The target, a tetratricopeptide repeat protein from Methanomicrobiales: MQKKIMSISPDAQYFFRLALDAEAGENPQSVLEYFDRAIAMEPAYASAWNEKANFLDQMGELDMALVCYDRALTIDPNAAEAWFNKGLTLKKMGRDEDAVSCINRGIELAIG

The starting binder, a 112-residue nanobody: EVQLVESGGGLVQAGGSLRLSCVASGITISTNVMAWYRQPPGNERDWVATIPSDGTEYADSVKGRFTVSRDNAKNTLYLQMNSLEPEDTATYYCWDTKYDIWGQGTLVTVSS

Here is the predicted structure of the unmutated complex.
Amino acid sequence: MQKKIMSISPDAQYFFRLALDAEAGENPQSVLEYFDRAIAMEPAYASAWNEKANFLDQMGELDMALVCYDRALTIDPNAAEAWFNKGLTLKKMGRDEDAVSCINRGIELAIG
Amino acid sequence: EVQLVESGGGLVQAGGSLRLSCVASGITISTNVMAWYRQPPGNERDWVATIPSDGTEYADSVKGRFTVSRDNAKNTLYLQMNSLEPEDTATYYCWDTKYDIWGQGTLVTVSS
Repeated sequence: MQKKIMSISPDAQYFFRLALDAEAGENPQSVLEYFDRAIAMEPAYASAWNEKANFLDQMGELDMALVCYDRALTIDPNAAEAWFNKGLTLKKMGRDEDAVSCINRGIELAIG
Repeated sequence: EVQLVESGGGLVQAGGSLRLSCVASGITISTNVMAWYRQPPGNERDWVATIPSDGTEYADSVKGRFTVSRDNAKNTLYLQMNSLEPEDTATYYCWDTKYDIWGQGTLVTVSS
């Protein structure tokens, strides 16, 4: 394995966890701020970008969700869930051809 | 068009001070989680500081020497750098984590 070990800092993980916990009861701005604090410390935190995108999609902020999915996929192009979720967001936006491409990519990666 | 533009970089003697500015246009940054990063010559970008809606966080290497602030009336983020060391030589970037927008960077060179 040639990979340089790129561990996520404990502080970034802490804010990521706070974001996930806050989804249950806090206002959307607090949730987004916790994701953003994690991301600010670790721009390569693919899970944080993906979960921020999922939350933005749930809040109806579809363009911003796509930005976040794209960042997650730049970091980890093999993240099947992120491809699939990006595709679902694109479908909500009426971008059917792009949506199908992303969903098929996600399925392809999940089947392996 | 959305932009972040850094300025204030230059050549400074060790022990000196500089203040960097990051002016935002096309978006309001007053409540966004903003960050400063730096890229030393031939190296990857390193986290310097994060300014969320409340509080600030700093990399250990700059604590006590660097201060982040913002001026919401001017839609501007600042990085005050004191007691500069040659190791602080880098291109400094501001980053809006909400919109995932980076500035073009401003070069700081600290001579011994």

The site was mostly helical. One stretch of the target presented the charged E33, D36 and R37, followed by a nonpolar patch of I39, A40, M41 and the loop residue P43, with F15, W49, K52, M64 and R71 also within the binder's reach. The nanobody met this surface with all three CDRs and with framework residues Y37 and W47. Numbering is sequential along each chain and follows no antibody scheme. All structures and binding outcomes here were estimated by computation, and none was measured.

With E57→D/T97→I, the first candidate was predicted to bind far more tightly than the starting design. In CDR3, I97 gave up a backbone hydrogen bond to target K52 but added I39 to its contacts with target D36 and A40, plausibly a better match for the nonpolar patch. In CDR2, the shorter D57 kept the salt bridge to target R37 and leaned on M41 instead of F15. Either change could have supplied the gain, and both passed into the parent, the best design so far.

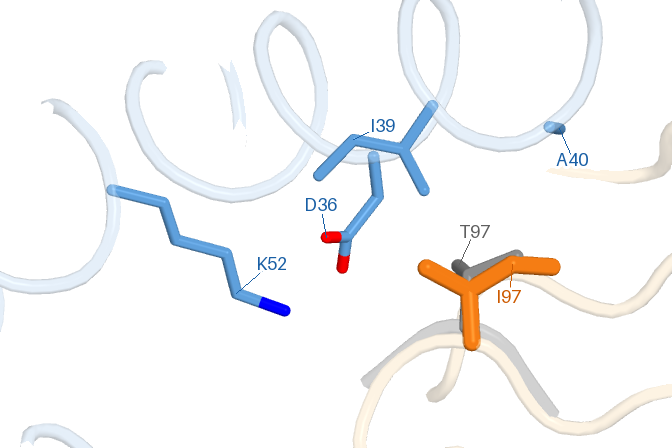
T97→I beside target D36, I39, A40 and K52, with the old side chain gray, the new one orange and target residues blue. The close-ups each come from a single predicted structure, whose polar contacts are dashed; the text goes by what most predictions agree on, which may be fewer bonds.

The candidate carrying P52→H/I97→D fell far short of the parent in predicted binding. P52 in CDR2 had rested against target R37, and I97 against D36, I39 and A40, but the new sequence could not be placed reliably. A carboxylate beside target D36 and a nonpolar surface was one likely problem, and the bulkier histidine another.

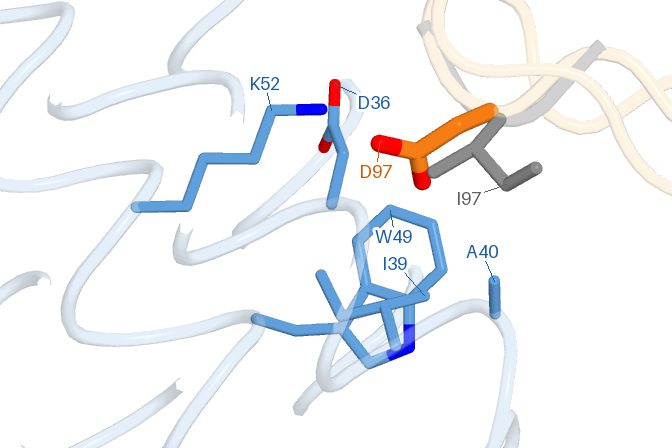
I97→D laid onto the parent's pose, with target D36, I39, A40, W49 and K52.

For S53→G/D54→N/Y99→V, computed binding went down sharply. In the parent, S53 of CDR2 hydrogen-bonded to target E33 through both backbone and side chain, D54 had no steady partner, and Y99 of CDR3 lay against target M64. Glycine removed a hydroxyl and may have loosened the loop, though without a dependable model of the complex the cause stayed open.

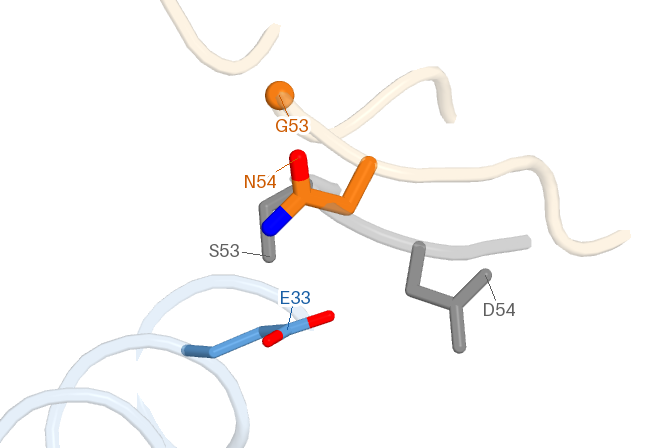
S53→G/D54→N near target E33.

Once K98→Y/Y99→F was in the sequence, predicted affinity was about unchanged. K98 in CDR3 had only grazed target D36, K52 and M64, whereas tyrosine settled against M64. F99 kept its own contact with that methionine, suggesting that the hydroxyl at 99 mattered little. The extra packing brought no clear benefit, and the parent was retained.

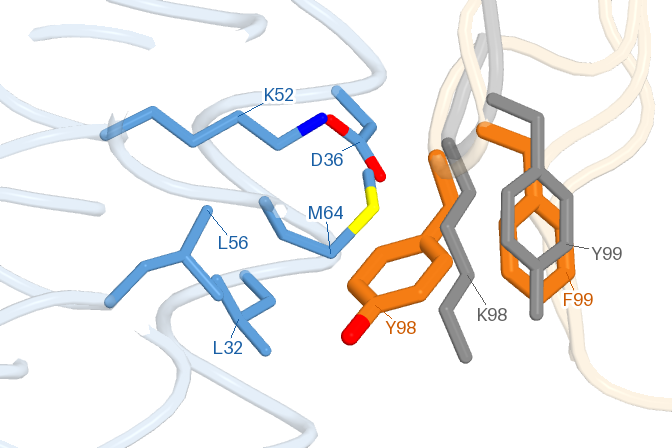
K98→Y/Y99→F with target L32, D36, K52, L56 and M64.

With I97→Y/D100→G, the binder was predicted to hold the target far less tightly, and no convincing bound arrangement emerged. D100 in CDR3 had formed a salt bridge with target R71 and touched W49, side-chain contacts that glycine could not supply. Tyrosine may also have been too large for the place I97 occupied against target I39 and A40.

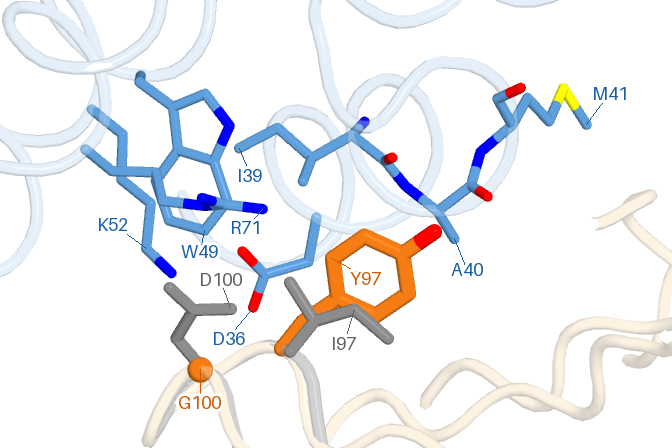
I97→Y/D100→G laid onto the parent's pose, with target D36, I39, A40, W49 and R71.

The candidate bearing T31→N/V33→E/D100→Y badly underperformed the parent in the predictions and had no well-defined placement. In the parent's CDR1, T31 made a backbone hydrogen bond to target Q29, and V33 sat against target E33 and D36. A glutamate would probably have been repelled by those two acids, while tyrosine at 100 removed the charge that paired with target R71.

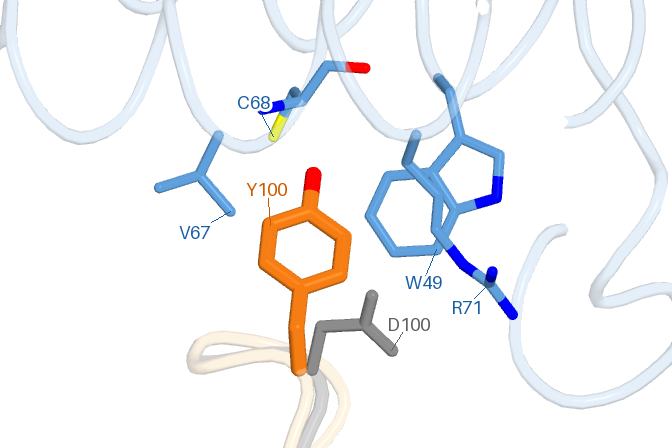
D100→Y laid onto the parent's pose, with target W49, V67, C68 and R71.

For P52→F/D100→K, predicted binding dropped steeply. The complex was too uncertain to read, but the parent suggested two liabilities. Lysine put a positive charge where aspartate had paired with target R71, and phenylalanine put a large ring where a compact proline had met target R37.

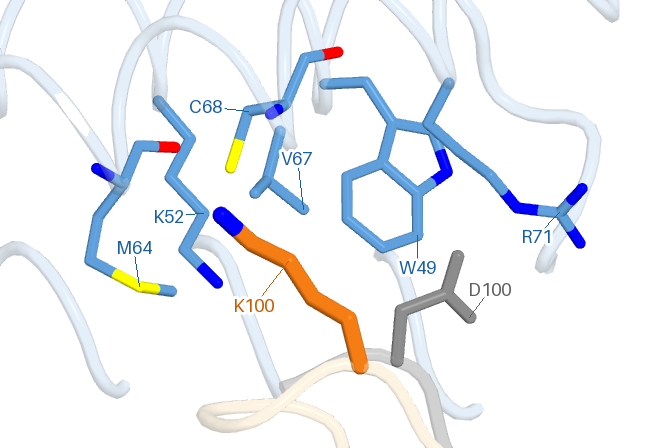
D100→K laid onto the parent's pose, with target W49, K52, M64 and R71.

Once T50→F/D54→Y/D57→E was introduced into CDR2, expected affinity was much lower, with no trustworthy pose. T50 had sat against target A40, where a phenyl ring may not have fitted. D54 had no regular contact to lose, and glutamate at 57 had reached target R37 in the starting design. Crowding at 50 was therefore a reasonable suspect, though the other changes could have contributed.

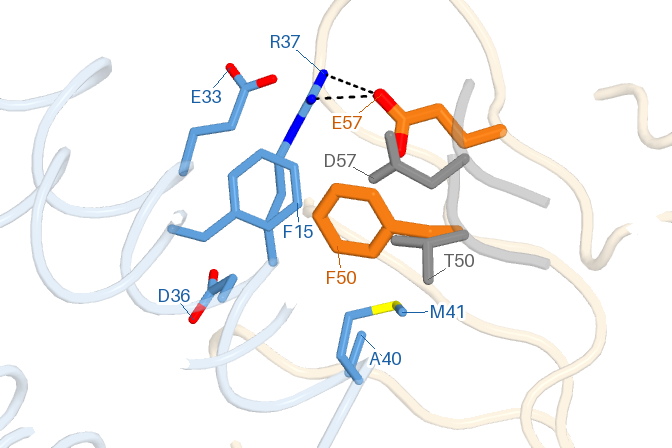
T50→F/D57→E with target F15, R37, A40 and M41.

With P52→A/K98→Y/Y99→F, the binder was predicted to bind more tightly, and it became the parent. A52 still touched target R37, and Y98 lay against target M64 while F99 lost steady contact. Binder V33 regained a contact with R37, and binder D54 formed a salt bridge to it, despite coming close to the like-charged target E33. Since the two CDR3 changes had been neutral together, the difference pointed to alanine, at least in their company. The smaller residue perhaps let CDR2 settle around the arginine.

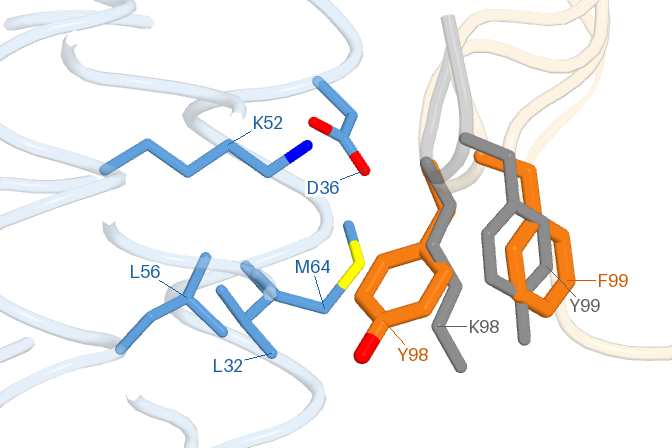
K98→Y/Y99→F beside target L32, D36, K52, L56 and M64.

The candidate carrying V33→I/D54→A/Y98→Q trailed this parent by a wide margin in computed binding. Alanine could not keep D54's salt bridge to target R37, glutamine replaced the ring on target M64, and isoleucine added bulk against target E33, D36 and R37. Any of these might have hurt, and there was no reliable structure to distinguish them.

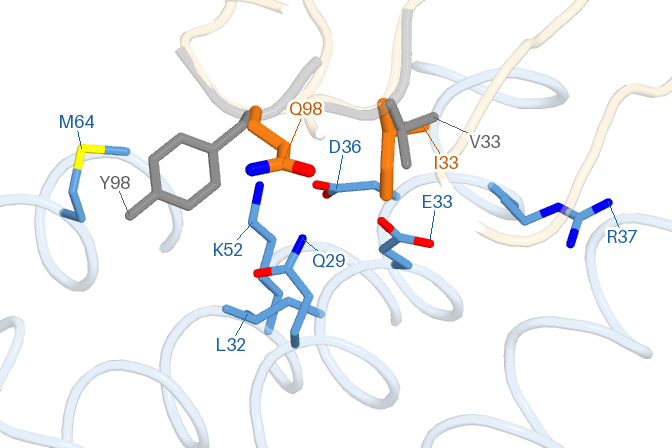
V33→I/Y98→Q laid onto the parent's pose, with target E33, D36, R37, K52 and M64.

For A52→F/Y98→L/D100→S, modelled binding fell a long way, and the binder's position became uncertain. Phenylalanine probably crowded target R37, where alanine had fitted. Serine also gave up the charge facing target R71, and leucine offered target M64 a different shape from tyrosine's flat ring.

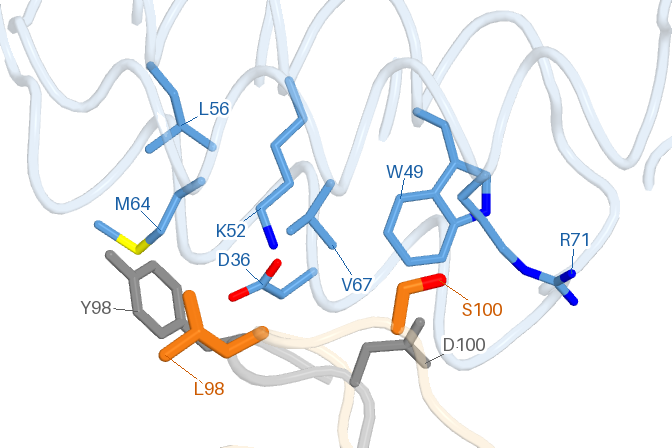
Y98→L/D100→S with target W49, K52, M64 and R71.

Once A52→W/D100→Q was in place, predicted affinity was far lower. No credible complex was obtained, but tryptophan was presumably too bulky beside target R37. Glutamine could in principle hydrogen-bond to target R71, yet it lacked the charge for the parent's salt bridge.

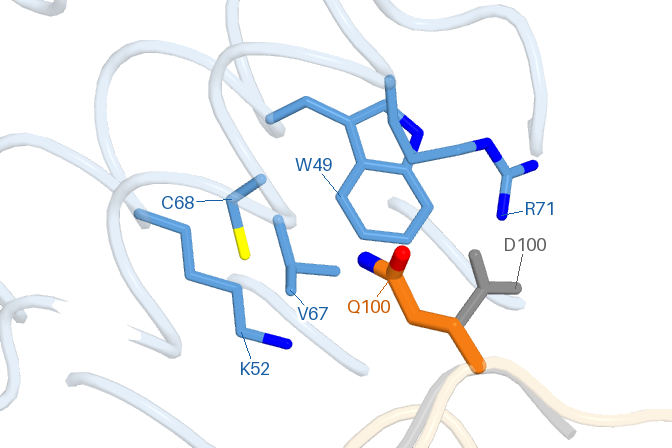
D100→Q laid onto the parent's pose, with target W49, K52, V67, C68 and R71.

With S53→G/G55→R/D57→N, the binder was expected to bind much more weakly, and it found no settled pose. The changes removed the hydroxyl bonded to target E33 and neutralized one of the acids paired with target R37. They also put an arginine where G55 had just brushed R37, so CDR2 probably lost much of its charge complementarity.

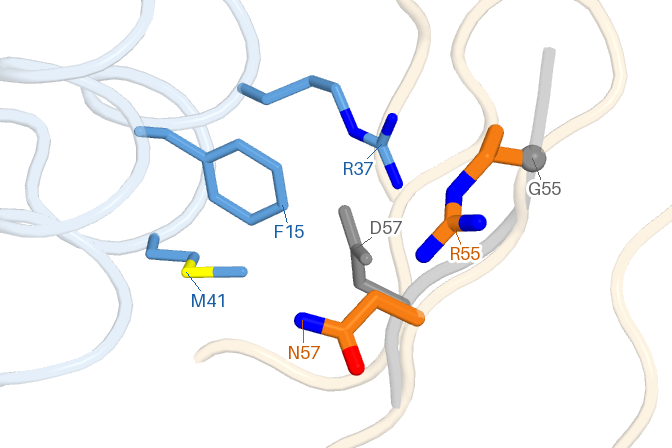
G55→R/D57→N laid onto the parent's pose, with target F15, R37 and M41.

The candidate bearing I97→D/D100→Y was predicted to bind far worse than the parent. Its contacts could not be assigned, but the chemistry looked mismatched at both positions. An acid replaced the hydrocarbon against target D36, I39 and A40, and an uncharged ring replaced the acid at target R71.

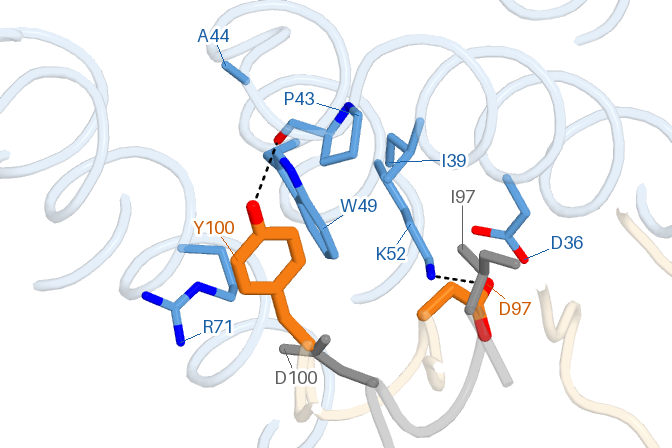
I97→D/D100→Y with target D36, I39, W49, K52 and R71.

For V33→A/D57→E, computed binding went down heavily. A33 reached only target D36, losing E33 and R37, while E57 kept its salt bridge to target R37 but left F15 and M41. Binder T31 also lost its hydrogen bond to target Q29, and binder A52 its contact with R37. The salt bridge apparently could not make up for the thinner packing around it.

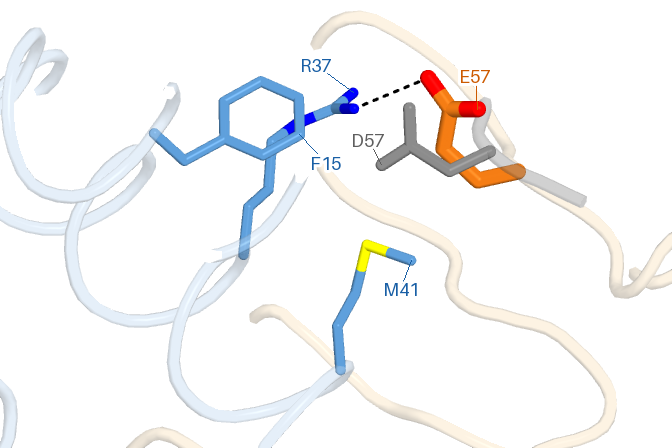
D57→E with target F15, R37 and M41.

Once T50→A/W95→V was in the sequence, predicted affinity was higher, and both changes were kept. A50 in CDR2 only skimmed target A40, and V95 in CDR3 retained none of tryptophan's contacts with target I39, A40, P43 and W49. Binder D100 also lost touch with W49. In exchange, binder W47 reached target A40 and binder Y98 reached target K52. Smaller side chains may have let the surfaces seat differently, but the contacts did not clearly explain the gain.

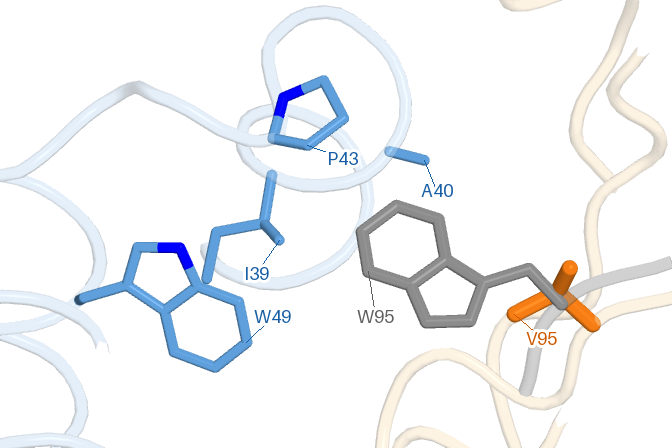
W95→V with target I39, A40, P43 and W49.

That candidate was the best overall, carrying T50→A/P52→A/E57→D/W95→V/T97→I/K98→Y/Y99→F, with a confidently modelled interface and far better predicted binding than the start.

Its sequence: EVQLVESGGGLVQAGGSLRLSCVASGITISTNVMAWYRQPPGNERDWVAAIASDGTDYADSVKGRFTVSRDNAKNTLYLQMNSLEPEDTATYYCVDIYFDIWGQGTLVTVSS

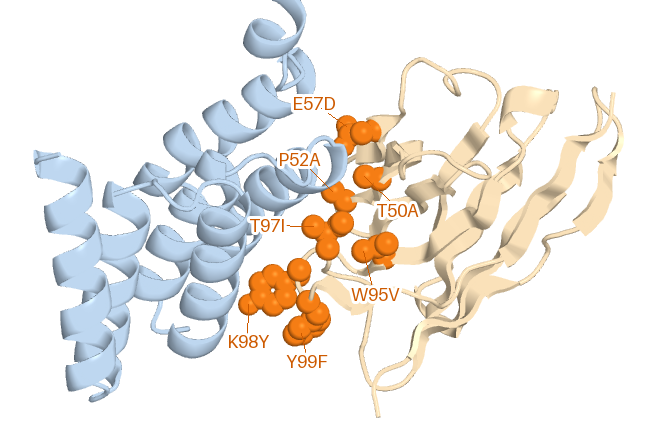
The whole final complex, with the target pale blue, the binder pale orange and side chains that differ from the start as orange spheres.

The predictions favored a binder that met the target's arginines with acids, using D54 and D57 at R37 and D100 at R71. Binder S53 and T31 supplied hydrogen bonds to target E33 and Q29. The preferred packing came from binder V33 against the charged stretch, I97 with framework Y37 and W47 over the nonpolar patch, and an aromatic residue at 98 or 99 against target M64. Small side chains were favored at binder 52 and, as a pair, at 50 and 95.

The predictions went against candidates with bulky rings at binder 50, 52 or 97, an acid at 33 or 97 near target D36, glycine at 53, or any tested replacement of V33, D57 or D100. Because the changes always came in groups, these preferences were better supported as an overall pattern than as rules for single residues.